# A minibinder against holo-[acyl-carrier-protein] synthase

The starting design is a 70-residue minibinder that sits across a sheet of its target, holo-[acyl-carrier-protein] synthase from Mollicutes. All structures and binding effects here are computed, not measured, and may be mistaken.

Target: MINNVGIDIVENKRIKLKKEFIIKVLSTNEIQTFNTKTKKQKKEFLAGRWAVKEAIIKTLDQAISMNKIDIEYVNQKPVIQNKELQNILISISHEKKYAIGIALKQSDNK

Starting design: DLREELLRRIFARIREAIPDAEEAERAASRAVDRVLAQLPPGAEFPPHVFLDVDGRRFVVPLSEEFRRVQ

In silico complex, binder last:
């Protein structure tokens, strides 16, 4: 049963490619993917992961650091890899100047 | 309904940064439709969902008709 919906929007121009911020937002696995990208792609990638991780956290009762959330694309869809968070469906949309993150949290009874 | 409420809230937020109403509506529609398409068949919804949009919190009532057909 879908109980909580989180949404966050990040403007791409707010992204700072500083190491401290990158390691705050991205998991170790995501940093590996991030490092393969161009500067423009890096800003878009980080904006999307920031937006969707903020959305995910808004559905949770307890705080979790963004870099503890690991996201990977599976069949062209973003999927949370953390076993304890797999009841959460997510979407990342990249628009011209911003990223939109949406999270739908299902209750334990589903 | 949830789709309509998501569209309204995302649209309003995008419009703060982009005044073009058609661009904002298309962006909101793409984002909402993409996430809703990932719902498993027979997904169940309570009478109200908690919606948090960019730090703004809303309680969204869902009709029994919407809940039944999901």
């Amino acid at each position: 049963m879908i109980n909580n919906v989180g949404i966050d929007i990040v403007e791409n121009k707010r992204i700072k490619l500083k190491k401290e911020f990158i390691i705050k937002v991205l998991s170790t696995n995501e940093i590996q993917t991030f490092n393969t990208k161009t500067k423009k792609q890096k800003k878009e990638f980080l904006a999307g992961r920031w937006a969707v991780k903020e959305a995910i956290i808004k559905t949770l009762d307890q705080a979790i650091s963004m870099n503890k959330i690991d996201i990977e694309y599976v069949n062209q869809k973003p999927v949370i890899q953390n076993k304890e968070l797999q009841n959460i469906l997510i979407s990342i949309s990249h628009e011209k100047k911003y990223a939109i993150g949406i999270a739908l949290k299902q209750s334990d009874n589903k | 309904d949830l789709r309509e409420e998501l569209l309204r809230r995302i649209f309003a937020r995008i419009r703060e940064a982009i005044p073009d109403a058609e661009e904002a509506e298309r962006a909101a529609s793409r984002a909402v439709d993409r996430v809703l398409a990932q719902l498993p068949p027979g997904a169940e919804f309570p009478p109200h969902v908690f919606l948090d949009v960019d730090g703004r919190r809303f309680v969204v009532p869902l009709s029994e008709e919407f809940r039944r057909v999901q």

The binder's first strand pairs, backbone to backbone, with the target strand running from N3 to I7. Its first two helices cover a hydrophobic face formed by target I7, I9, I100, I102 and L104. Helix 2 also reaches the polar border of that face, where binder R30 makes a salt bridge with target E95 and binder R34 hydrogen-bonds to target I92 and S93. The loop after helix 2 rests on target M1 and I2.

Each mutant carries one substitution and is compared with the current lead, the best design up to that point.

## The helices over the sheet

The I10V mutant should bind the target less avidly than the starting design. In helix 1, binder I10 packs against target I7 and I102. Valine, one carbon shorter, keeps I7 but lets go of I102, and binder D54 loses its backbone hydrogen bond with I7. The extra reach of isoleucine seems useful here, and I10 stays.

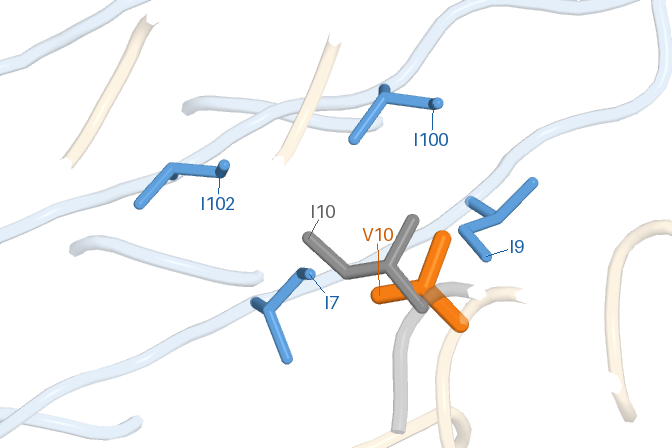
I10V beside target I7, I9, I100 and I102, with the old side chain in gray, the new one in orange and target residues in blue. These views use one predicted model apiece and draw its polar contacts as dashes; the discussion ignores those that don't recur across predictions.

For this binder, V32Y is predicted to help binding greatly, and the mutant becomes the current lead. Both side chains only graze target I102 from helix 2, so direct contact does not explain the gain. The binder does settle into a different pose: its E23 now lies against target E95, despite their like charges, and hydrogen-bonds to the backbone of K97. Meanwhile binder R13, A31 and Q38 come away from target I9, I100 and K77, respectively.

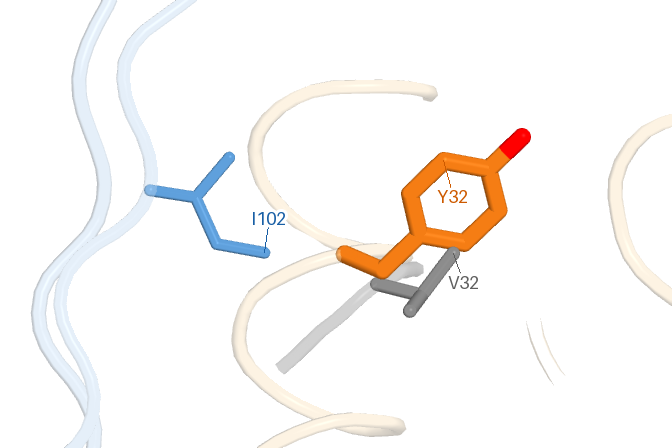
V32Y with target I102.

With A27L, the modelled binder takes hold of the target far less readily. Binder A27, in helix 2, lies against target E95 and I100, close enough for its backbone to hydrogen-bond to S93. Leucine adds contact with target Y98 but gives up that bond, while binder E23 and A24 lose their packing on target K97 and Y98. The larger side chain probably keeps the helix from seating properly, and alanine is retained.

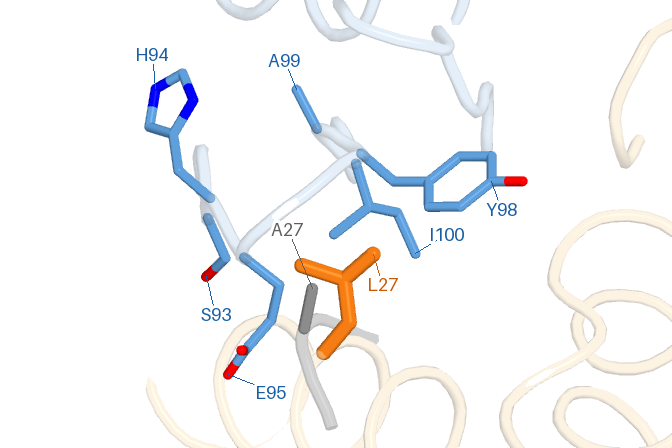
A27L among target S93, H94, E95, Y98, A99 and I100.

## The loop, the strand and helix 2

The likely effect of F45L is that binding gets much weaker. In the current lead, binder F45 reaches from the loop to target I2, V5 and L104. With leucine, no reliable bound pose emerges. A broad aromatic ring may be needed to span these hydrophobic residues, and the substitution is dropped.

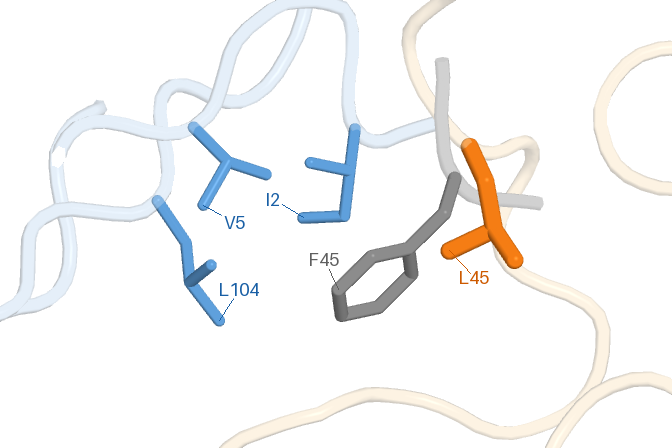
F45L with target I2, V5 and L104.

R34A in the binder is expected to lower affinity for the target sharply. From helix 2, the arginine donates a hydrogen bond to the backbone of target I92. Alanine has neither the length nor the polar tip for this, and the mutant cannot be placed on the target with confidence. R34 stays.

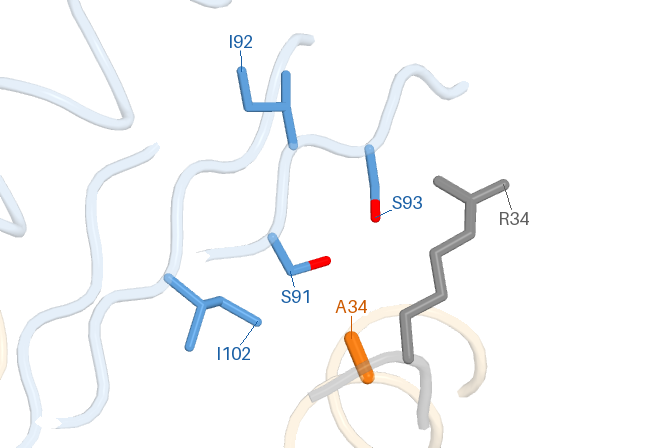
R34A near target S91, I92, S93 and I102.

Think of L51Y as a major downgrade to predicted binding. Binder L51, on the pairing strand, packs against target I7, whereas tyrosine finds no stable partner. The pose changes, bringing binder I10 onto target I102 and binder R13 to target I7 and D8, but pulling binder E23 away from target E95 and K97. A bulky ring with a hydroxyl appears to fit this aliphatic spot poorly, so leucine is kept.

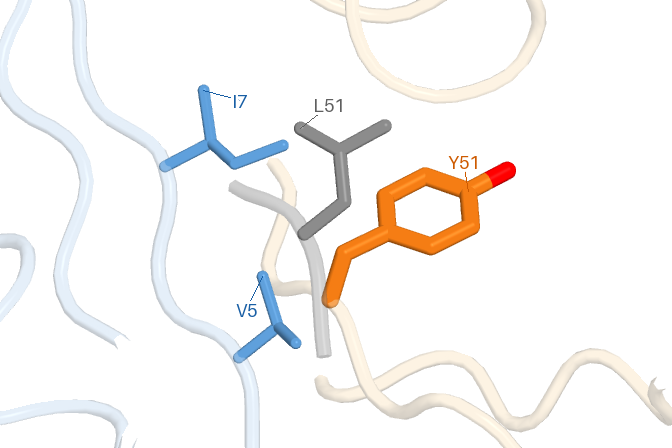
L51Y with target V5 and I7, the old binder overlaid on the new pose.

The F45I mutant should bind the target far less avidly than the current lead. Where the binder's phenylalanine covers target I2, V5 and L104, isoleucine merely brushes V5. A new contact between binder A28 and target I100 does not compensate. Together with F45L, this suggests that hydrophobicity alone is not enough and that the ring's size and shape matter. F45 remains.

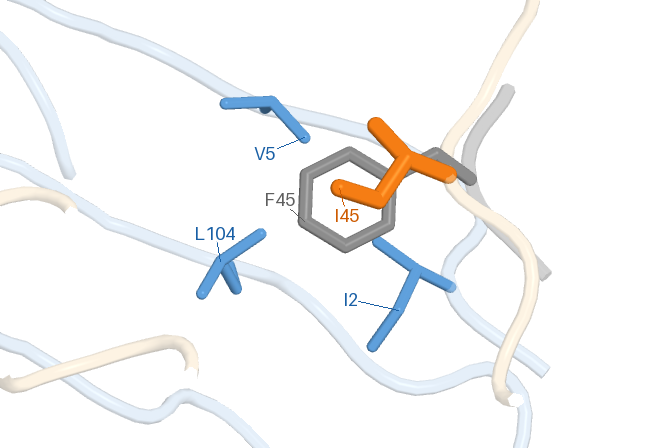
F45I with target I2, V5 and L104.

For this binder, A27W is predicted to hinder binding severely. Tryptophan is much bulkier than the alanine tucked against target S93, E95 and I100, and the mutant has no convincing pose. As with leucine, crowding is the likely cause, and the current lead is unchanged.

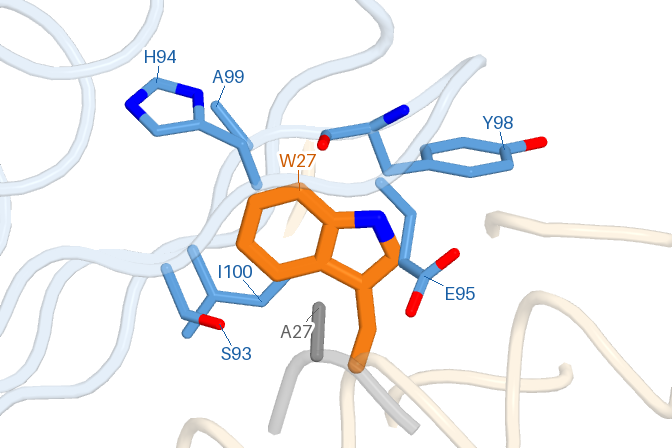
A27W laid onto the earlier design's pose, among target S93, H94, E95, Y98, A99 and I100.

Given R34H, the binder is computed to engage the target much less readily. Histidine can donate a hydrogen bond, but it is shorter than arginine and usually uncharged, and it may not reach the backbone of target I92. Its bound pose is too uncertain to check this. Arginine is retained.

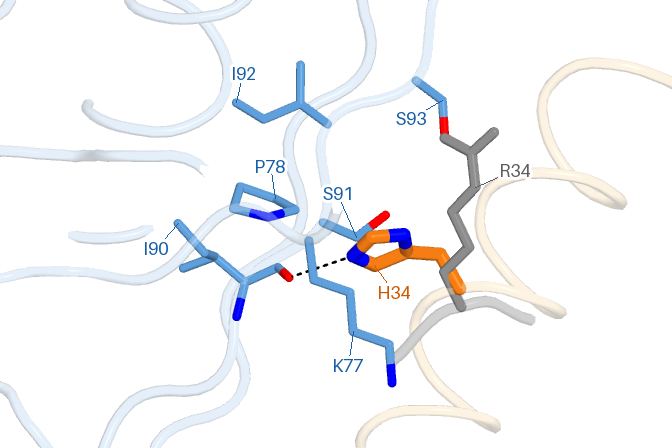
R34H near target K77, P78, I90, S91, I92 and S93.

The likely effect of Y32L is that binding gets much stronger, and this mutant takes over as the current lead. Leucine packs properly against target I102, which valine and tyrosine only skim. Binder E23 and A27 lose their packing on target Y98 and E95, respectively. Leucine is longer than valine and more flexible than a ring, which plausibly lets it fit against the target's isoleucine.

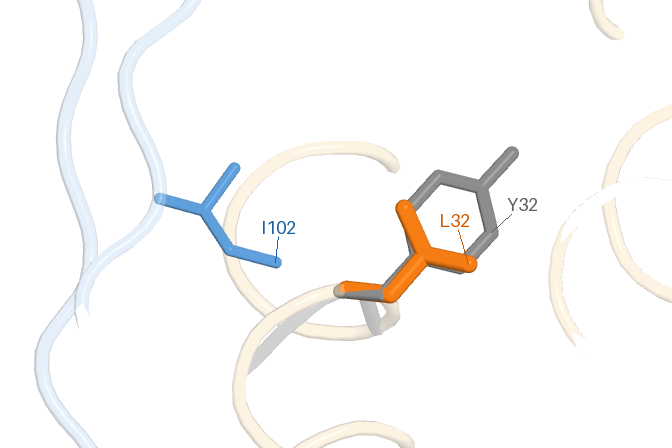
Y32L with target I102.

## The rim of the interface

R30K in the binder is expected to leave affinity for the target essentially intact. Like arginine, lysine reaches from helix 2 to make a salt bridge with target E95 and a hydrogen bond to the backbone of H94. Nearby, binder V35 trades target S91 and I102 for L89, and binder A27 packs less closely on target S93. Either long, positive side chain seems to serve, and the current lead keeps R30.

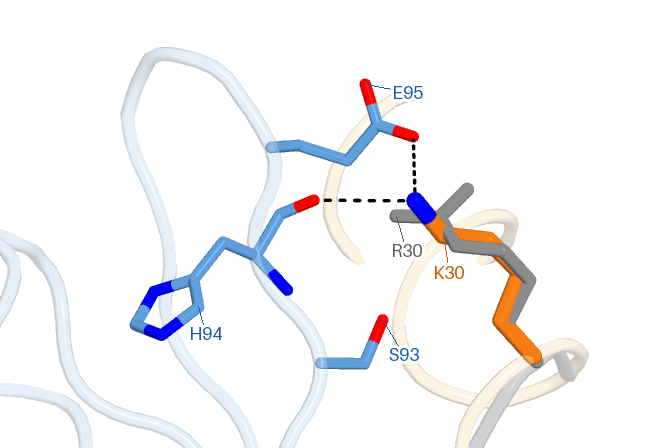
R30K with target S93, H94 and E95.

Think of E44F as a neutral substitution for predicted binding. This binder loop position hydrogen-bonds to target I2 through the two backbones, and the bond survives the swap. Phenylalanine adds packing on target M1, binder A27 regains target E95, and binder V35 again moves from target S91 and I102 to L89. Covering the target's probably mobile first residue seems to earn little, so the substitution is not carried forward.

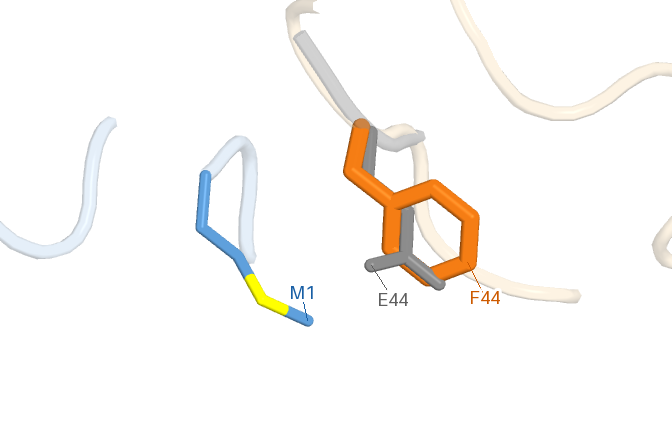
E44F with target M1.

## Helix 2 and the pairing strand

The R34L mutant should bind the target less avidly than the current lead. Leucine packs on target S91, S93, I100 and I102 but cannot hydrogen-bond to I92. Binder E23 moves from target E95 to a salt bridge with K97 and a hydrogen bond with Y98, and binder I10 loses target I7. Packing may partly replace the arginine's role, since alanine and histidine yield no dependable pose at all. R34 still stays.

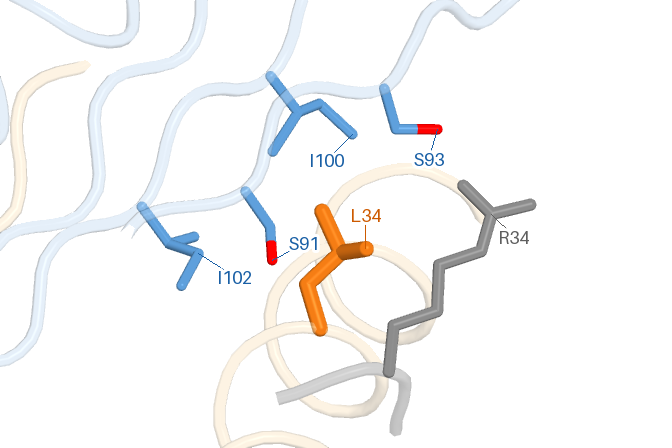
R34L with target S91, S93, I100 and I102, the old binder overlaid on the new pose.

For this binder, A28G is predicted to hinder binding. Alanine and glycine both make only marginal contact with target I100 and I102, so the contacts do not account for the loss. Glycine's flexibility may destabilize helix 2, and alanine is kept.

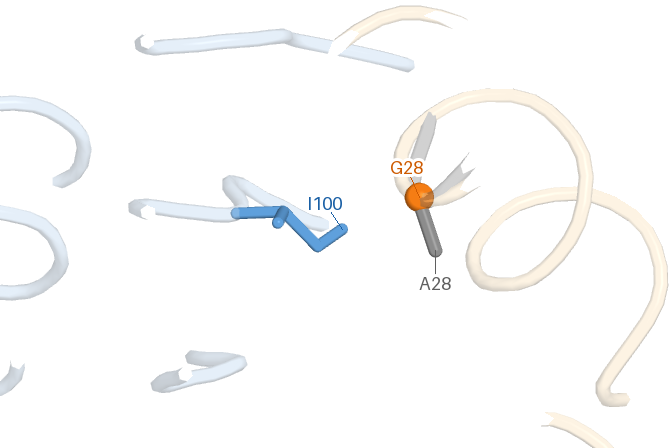
A28G with target I100.

When A27L is made in the L32 background, the modelled binder again binds the target far less readily. Leucine touches more of the target than alanine does, adding H94, E95, Y98 and A99 to S93 and I100. Yet the backbone hydrogen bond to S93 disappears, and binder E23, A24 and L32 lose their packing on target K97, Y98 and I102, respectively. Local bulk again seems to cost the rest of the helix its fit, so A27 remains.

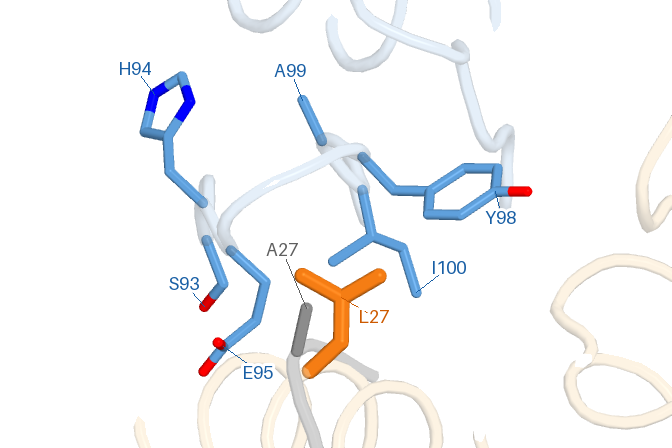
A27L in the L32 background, among target S93, H94, E95, Y98, A99 and I100.

The likely effect of F50Y is that binding gets neither stronger nor weaker. On the binder's pairing strand, either residue makes backbone hydrogen bonds with target V5 and I7 and packs against K58. The added hydroxyl gains no evident partner, and the current lead keeps F50.

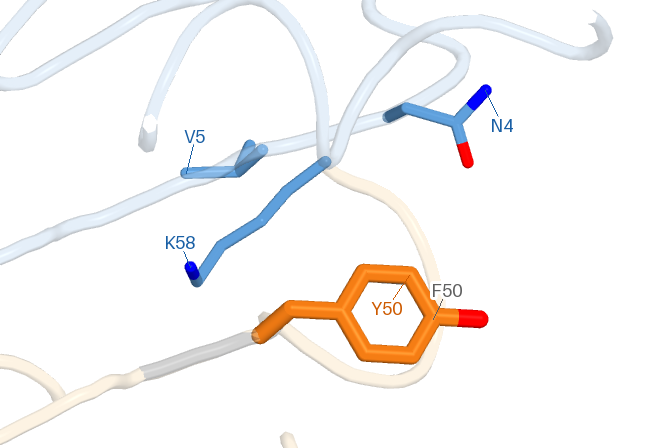
F50Y with target N4, V5 and K58.

## The overall interface

The best design is the Y32L mutant, which differs from the starting design only by V32L. It is predicted to bind far better than the start, with a confidently modelled interface.

Final design: DLREELLRRIFARIREAIPDAEEAERAASRALDRVLAQLPPGAEFPPHVFLDVDGRRFVVPLSEEFRRVQ

Its strand pairing sits two residues further along the target than at the start. Binder F50, D52 and D54 now pair with target V5, I7 and I9, while D52 and D54 make salt bridges with target K58 and R14, respectively.

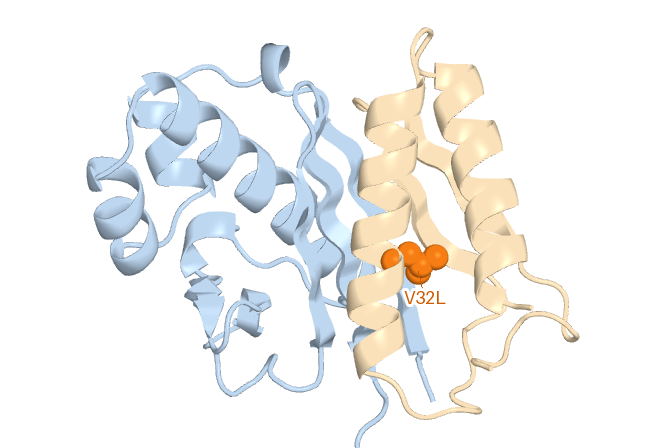
The final complex, with the target in pale blue, the binder in pale orange and the side chain that differs from the start as orange spheres.

## What this target wants

The predictions favor a binder that pairs with the target's edge strand and covers the adjoining hydrophobic face with well-fitted side chains. On the binder, that means leucine at 32 against target I102, phenylalanine at 45 across target I2, V5 and L104, and leucine at 51 and isoleucine at 10 against target I7.

Along helix 2, they favor alanine at 27 and 28 and arginine at 34, which reaches the backbone of target I92. Arginine or lysine works at 30, opposite target E95. Positions 44 and 50, which bond through their backbones, tolerate the aromatic substitutions tried.

The changes to avoid are bulk at 27, glycine at 28, aliphatic replacements for F45, tyrosine at 51, and shorter side chains at 10 or 34. Extra contact at one position is not enough when the rest of the binder loses its fit.